# Reading a minibinder interface on an Imm10 family immunity protein, one substitution at a time

Target, an Imm10 family immunity protein from Rhodobacterales: MHPKKFKHASASKEADYEMVAFGEASDGSTDYLLLQLAYEFDDQDRVAGMDGIYLEINDQAHGAYKVVHRIDVFLNAVIVHFSPHQLELTDDLNPFGISFENVDCLSSDVCEMLAGMARRAGIDFENKPTEY

Starting binder, a 74-residue minibinder: SSKYDSPEELLKALESLADKAKIFEASEEVKEEILEDAEEIYDEAMEELEEAGESEEAKEVFEDILEEVKELAS

Here is the predicted structure of the unmutated complex.
């Protein structure tokens, strides 16, 4: 077993970016993963290397931009392939696997936002019609 | 010792705490933890901005986000 069991998944549109969030607990008290992608990039974003998907895992002090390379979606799981060293994480945390006992948590809104983020960022994306 | 190396990291971390407060069905205990972390980040940011001689406008950005966190965690 590699994916961790999570209970929360949400997709939201904020003022300047869209966001997909996964949480081990619904109240956000333990493990979580955030993905964000701005609606637009200006020249400052491009110079600063902020013109891509932002990834944060468990620690608001250690997020990174443009480190996500692939997202795989199953009926009951999401697998995020990323570069762990830029978040100061070890290789054994990549890929980050998330599973849901309640498949309804992985809603169409979440899956559609993930697909849209991947397309806009130019990363690999697969939506597989099977359980993980 | 500080987990943050720059005002930009402090700003993103404070924004992230506001995001977490919006997204999750936070219990009172989790709200208290978010607020405590946010106040620590804010205090460190004020020290760093003061040491760097940054403008009051830079300090106001952090203040606005901290107030948002306080509202979300209340």
């Amino acid at each position: 077993m590699h994916p961790k069991k999570f209970k929360h998944a949400s997709a939201s549109k904020e003022a300047d970016y869209e966001m997909v969030a996964f949480g081990e607990a619904s109240d956000g008290s333990t493990d979580y993963l955030l993905l964000q992608l701005a609606y637009e990039f200006d020249d400052q974003d491009r110079v600063a290397g902020m013109d891509g998907i932002y990834l944060e895992i468990n620690d608001q002090a250690h997020g990174a931009y443009k480190v996500v390379h692939r997202i795989d979606v199953f009926l009951n799981a999401v697998i995020v392939h990323f570069s762990p060293h830029q978040l100061e994480l070890t290789d054994d945390l990549n890929p980050f696997g998330i599973s849901f006992e309640n498949v309804d948590c992985l809603s169409s809104d979440v899956c559609e936002m993930l697909a849209g983020m991947a397309r806009r960022a130019g990363i690999d994306f697969e939506n597989k019609p099977t359980e993980y | 010792s500080s987990k943050y190396d720059s005002p930009e990291e402090l700003l993103k971390a404070l924004e992230s705490l506001a995001d977490k407060a919006k997204i999750f069905e936070a219990s009172e205990e989790v709200k208290e933890e978010i607020l405590e972390d946010a106040e620590e980040i804010y205090d460190e940011a004020m020290e760093e901005l003061e040491e760097a001689g940054e403008s009051e406008e830079a300090k106001e950005v952090f203040e606005d986000i901290l107030e948002e966190v306080k509202e979300l965690a209340s």

The structures here are computed models, and whether each change helps or hurts binding is likewise a computed prediction that no experiment has checked.

The target site is mostly a strand surface, with loops at its edges. It mixes nonpolar patches (M19, A21, F22), aromatic residues (Y17, Y32, Y54), polar or charged ones (Q36, E56) and a loop running through S26, D27 and G28. In the starting model, the binder's first helix lies across the strands. Its K12, S16, D19 and K20 make polar contacts there, while its I23 covers target H8, M19 and A21. Just after that helix, binder F24 sits among target H8, G23, Y32 and the S26–G28 loop. Near the binder's N-terminus, K3 and Y4 rest on target A61.

Each candidate below changes the running best, which at first is the starting binder.

## S27→T

This substitution, in the binder loop after helix 1, is predicted to impair binding strongly, so the starting binder remains the running best. S27 has only marginal contact with target D27, and T27 has only marginal contact with target H8 instead. Elsewhere, binder K20 loses its hydrogen bonds to target Y32 and Q60. That loss may contribute, but the local contacts don't explain so large a drop.

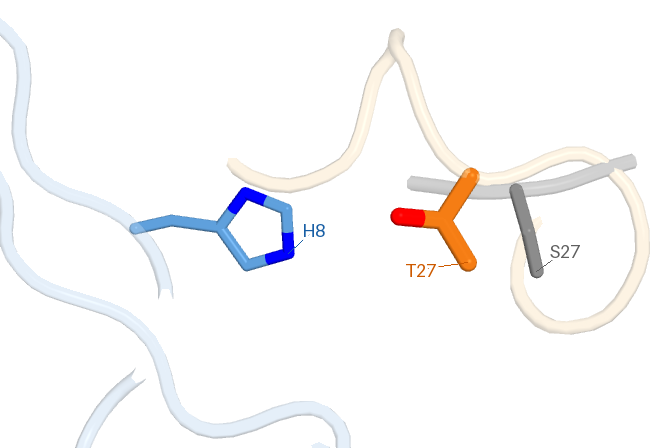
Close-up of S27→T, with the old side chain in gray, the new one in orange and target H8 in blue. Here and below, any dashes link polar atoms that lie close in one sampled model; the text goes by what most predictions agree on, which may be fewer bonds.

## K12→Y

Position 12 is on helix 1, facing the strands. The candidate is far inferior by the score, and the running best is unchanged. K12 hydrogen-bonds to target Q36 and lies against target Y54. With tyrosine, the model gives no trustworthy placement of the binder, so there are no new contacts to read. A plausible reason is that tyrosine lacks lysine's positive charge and long, flexible chain.

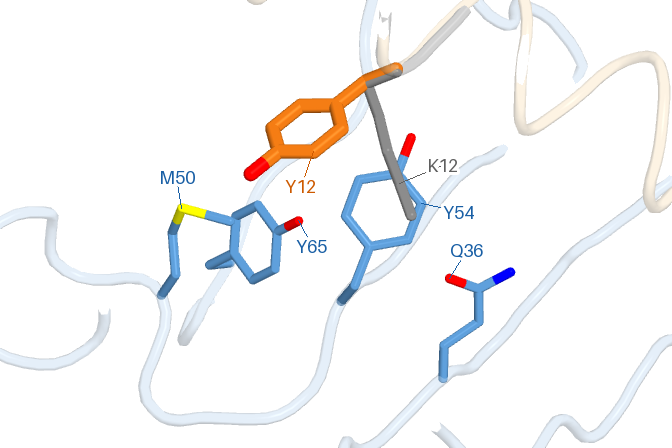
Close-up of K12→Y, laid onto the earlier design's pose, with target Q36, M50, Y54 and Y65.

## A26→P

This one is in the same loop as S27. It is predicted to be strongly beneficial and becomes the running best. Alanine and proline both have only slight contact with target D27, so the gain doesn't come from a new direct contact at this position. Proline restricts the backbone, which may help hold the loop in a suitable shape. Nearby, binder I23 also picks up contacts with target A11 and V20.

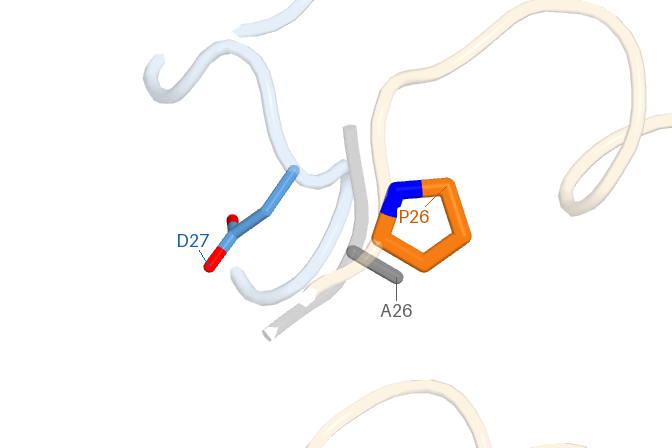
Close-up of A26→P beside target D27.

## Y4→F

Removing the hydroxyl from Y4, in the N-terminal loop, ranks lower, and the A26→P design stays in front. Y4 rests on target A61; F4 keeps that contact and adds target Q60. The losses are elsewhere: binder K22 leaves target M19, and I23 loses its backbone hydrogen bond to target H8 and its contact with S10. The contacts at position 4 itself don't account for the result.

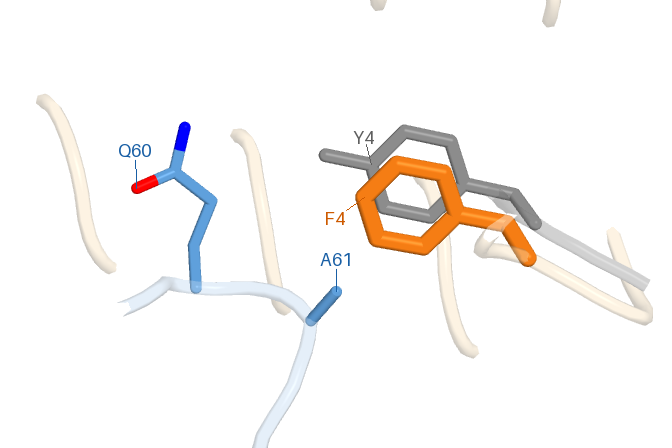
Close-up of Y4→F with target Q60 and A61.

## D19→E, K22→A and E25→H

Together, these three substitutions are predicted to be highly deleterious, and the running best is kept. On helix 1, D19 hydrogen-bonds to target Y17 and Q36, but the longer E19 keeps only the bond to Y17. K22 forms a salt bridge with target E14 and touches M19; A22 has no lasting contact with the target. In the loop, H25 preserves the backbone-to-backbone hydrogen bond with target S26. Losing the lysine's charge opposite E14 probably hurts, but the trio can't be separated.

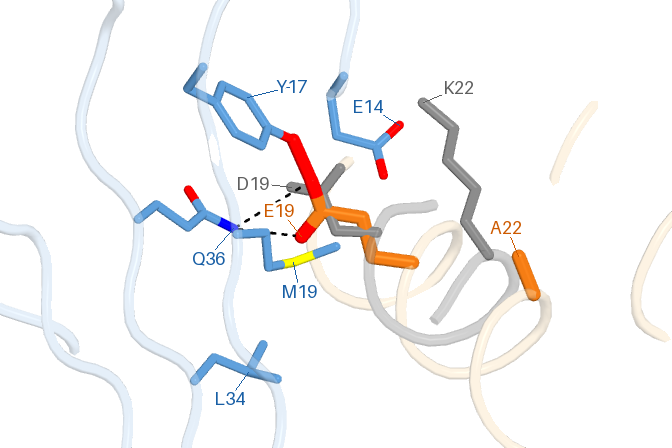
Close-up of D19→E and K22→A with target E14, Y17, M19, L34 and Q36.

## Y4→F, F24→Y and E25→T

Predicted binding is much reduced for this trio, so it isn't carried forward. F4 still rests on target A61. F24 is surrounded by target H8, A21, F22, G23, S26, D27, G28 and Y32. Y24 gains a side-chain hydrogen bond to the backbone of target F22 but loses contact with A21 and Y32. T25 lacks the backbone hydrogen bond to target S26 that E25 makes. Adding a polar group in a largely nonpolar pocket may be costly, though this candidate alone can't assign the blame.

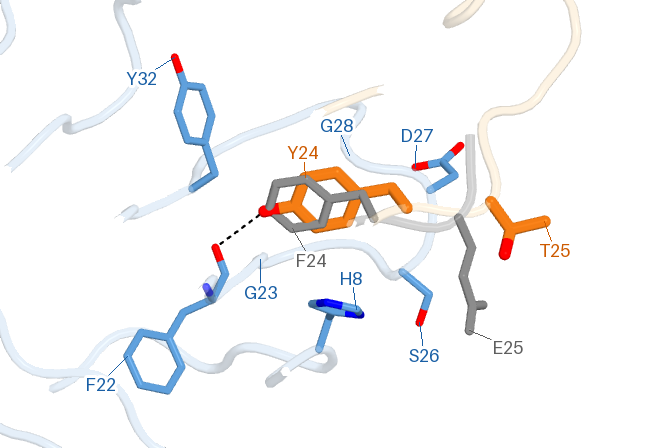
Close-up of F24→Y and E25→T with target H8, F22, G23, S26, D27, G28 and Y32.

## A21→L

This helix 1 substitution is predicted to improve binding, and the design carrying it becomes the running best. Neither A21 nor L21 has a lasting contact with the target, and binder K20 even loses its hydrogen bonds to target Y32 and Q60. The interface contacts therefore don't explain the gain. Leucine's larger nonpolar side chain might act within the binder itself, but that is a guess.

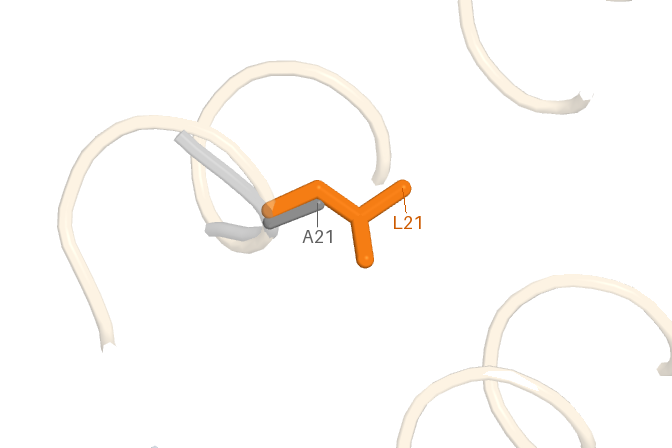
Close-up of A21→L, where no target residue is close enough to be drawn.

## F24→Y

Tested alone, this substitution is far inferior by the score, and the running best holds. Y24 again hydrogen-bonds to the backbone of target F22, but it gives up F24's contacts with target A21, G23 and Y32. Binder K20 gains a hydrogen bond to target Y32 and a salt bridge with E56, while K3 loses its salt bridge with D59. The added hydroxyl seems to suit this mostly nonpolar pocket poorly, and its new hydrogen bond doesn't compensate.

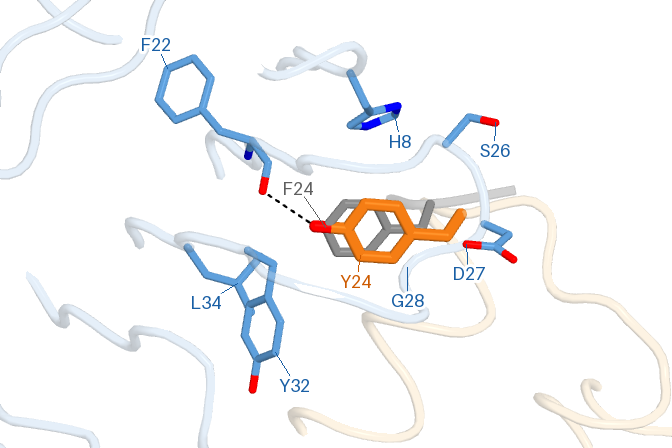
Close-up of F24→Y with target H8, F22, S26, D27, G28, Y32 and L34.

## I23→V

Trimming this residue at the end of helix 1 is predicted to be neutral, and the running best stays as it is. I23 touches target S10, A11, M19, V20 and A21. V23 keeps M19 and A21, and its backbone hydrogen-bonds to target S10 as well as H8. Valine is smaller but still nonpolar, which probably explains why the exchange is tolerated.

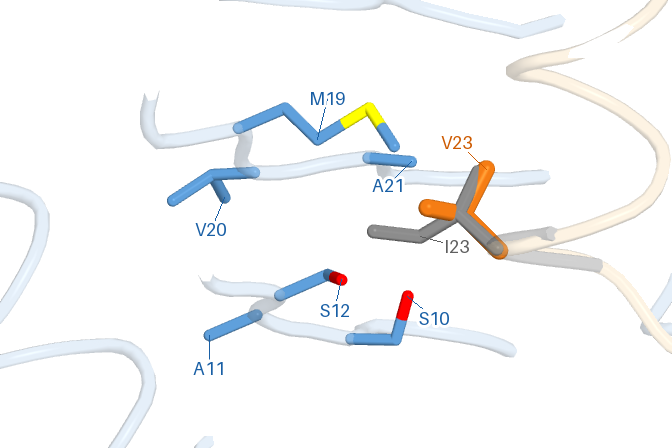
Close-up of I23→V with target S10, A11, S12, M19, V20 and A21.

## E9→Q, D19→N and V30→R

This combination is predicted to be deleterious, and it isn't adopted. Position 9 has no lasting target contact before or after. N19 keeps the hydrogen bond to target Y17 but loses the one to Q36. On helix 2, V30 touches target D27 and S29, whereas R30 touches only S29. Binder K20 gains polar contacts with target Y32, E56 and Q60, yet the overall prediction still falls. The weaker polar contact at position 19 may matter, but the three effects can't be told apart.

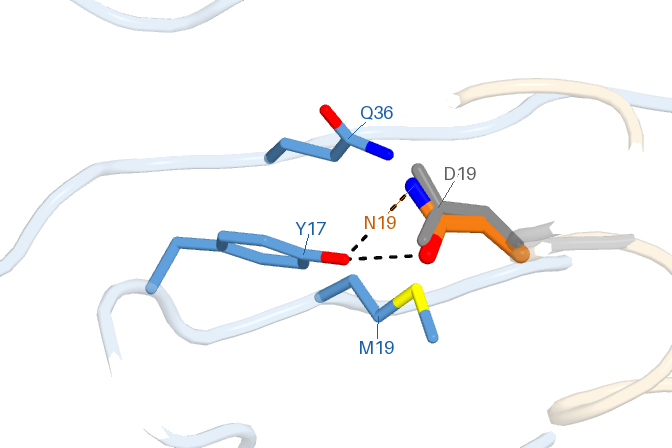
Close-up of D19→N with target Y17, M19 and Q36.

## P26→K

Replacing the loop proline with lysine ranks far lower, so P26 remains in the running best. P26 has only slight contact with target D27, and the lysine version yields no reliable placement of the binder. Alanine was also much inferior to proline here. Both results fit the idea that proline's restricted backbone matters more than its direct contact.

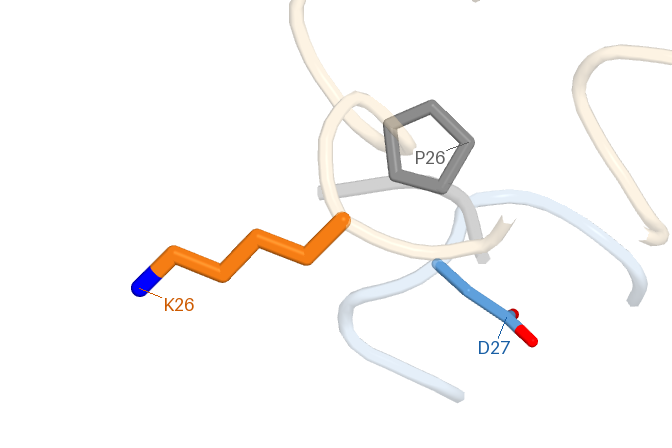
Close-up of P26→K, laid onto the earlier design's pose, with target D27.

## D37→Q

For this helix 2 substitution, predicted binding is essentially unchanged, and the running best is retained. D37 is only marginally in contact with target Q60, while Q37 hydrogen-bonds to it. The new bond is probably worth little at the edge of the interface.

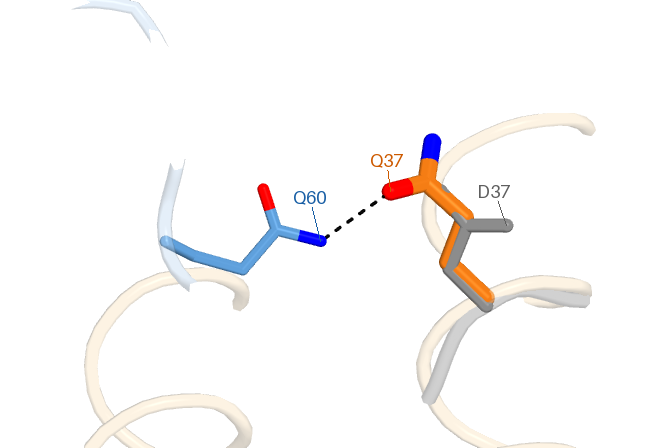
Close-up of D37→Q with target Q60.

## F24→W

The larger aromatic is predicted to impair binding severely, and F24 stays. W24 keeps most of the surrounding contacts but loses target H8. Binder K22 also loses its salt bridge with target E14, and I23's backbone hydrogen bond moves from target H8 to S10. Tryptophan is probably too bulky for this pocket.

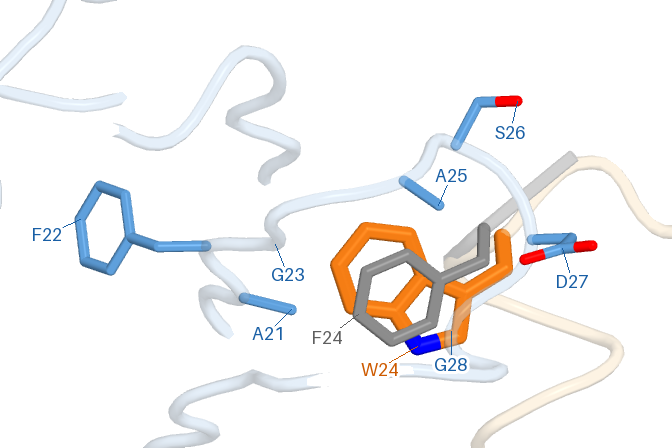
Close-up of F24→W with target A21, F22, G23, A25, S26, D27 and G28.

## D5→K, S27→T and I34→Y

As a set, these substitutions are predicted to improve binding, and they make the new running best. D5 has no lasting target contact, whereas K5 forms a salt bridge with target E88, a sensible pairing of opposite charges. T27 now rests against target D27. On helix 2, I34 makes no lasting contact, but the side chain of Y34 hydrogen-bonds to the backbone of target G28. Binder K20 also regains polar contacts with target Y32, E56 and Q60. S27→T was strongly unfavorable alone in the starting binder, so its effect may depend on context; the gain belongs to the set.

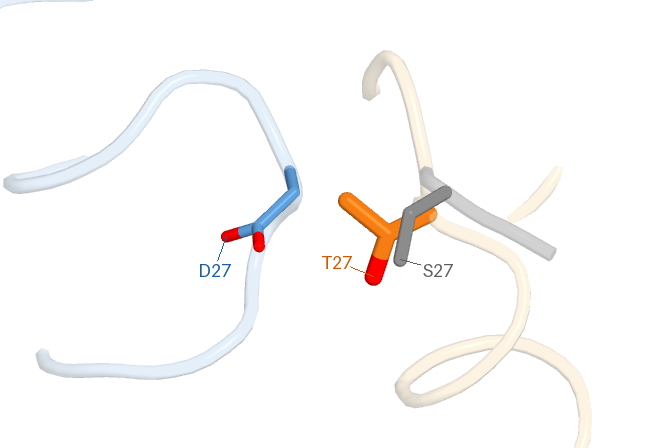
Close-up of S27→T with target D27.

## E15→Q

This helix 1 substitution ranks about level, and the running best is kept. Neither E15 nor Q15 has a lasting contact with the target. Removing a negative charge here appears to matter little.

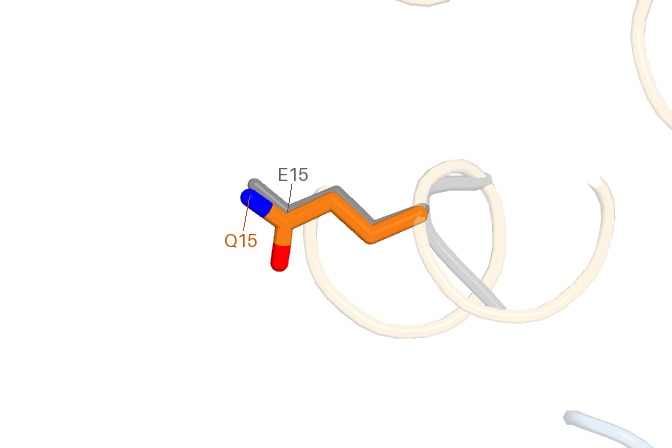
Close-up of E15→Q, where no target residue is close enough to be drawn.

## P7→I

At the start of helix 1, this substitution is also predicted to be neutral, and it isn't carried forward. Both P7 and I7 lack lasting target contacts, which fits the flat result.

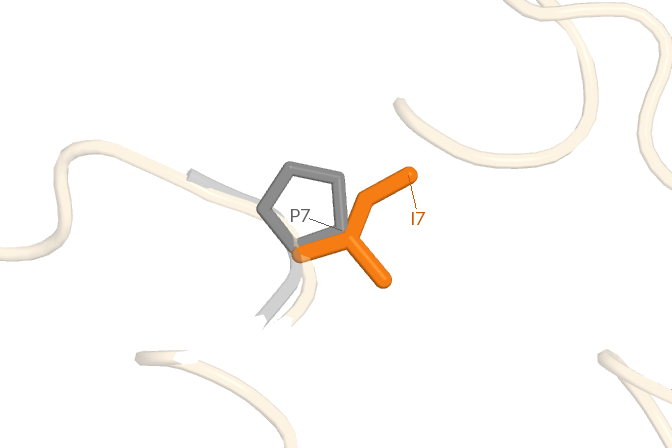
Close-up of P7→I, where no target residue is close enough to be drawn.

## The best design

The best design overall is the one that gained D5→K, S27→T and I34→Y on top of A26→P and A21→L. It is predicted to be far superior to the starting binder.

Final binder: SSKYKSPEELLKALESLADKLKIFEPTEEVKEEYLEDAEEIYDEAMEELEEAGESEEAKEVFEDILEEVKELAS

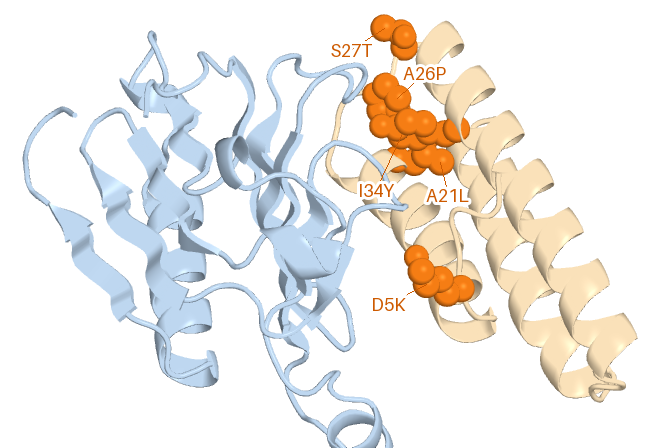
The whole final complex, with the target in pale blue, the binder in pale orange and the side chains that differ from the start as orange spheres.

## What this target wants from a binder

The predictions favor phenylalanine at binder position 24, set among target H8, A21, F22, G23, Y32 and the S26–G28 loop. Tyrosine and tryptophan both fare much worse, so being aromatic isn't enough: avoid an added hydroxyl or extra bulk. Next to it, position 23 needs a branched nonpolar side chain, and isoleucine and valine serve about equally well.

Across the strands, the predictions favor keeping K12 near target Q36 and Y54; tyrosine is a poor replacement. D19 bonds to target Y17 and Q36, and K22 pairs with E14. Keeping both is prudent, although they were changed only alongside other residues. At the N-terminus, Y4 is preferred over phenylalanine, for reasons the contacts don't reveal.

Loop shape seems to count as well. Proline at position 26 is strongly favored over alanine and lysine despite its slight target contact. Leucine at 21 also helps without touching the target, so a gain needn't come from a new contact.

Around the edges, a lysine at position 5 facing target E88 and a tyrosine at 34 reaching the backbone of G28 are reasonable choices, but their support comes from a combined change that included T27. Don't treat S27→T as a safe substitution by itself. Finally, a new hydrogen bond isn't a guarantee: the one from Q37 leaves the prediction flat, and the one from Y24 accompanies a large loss.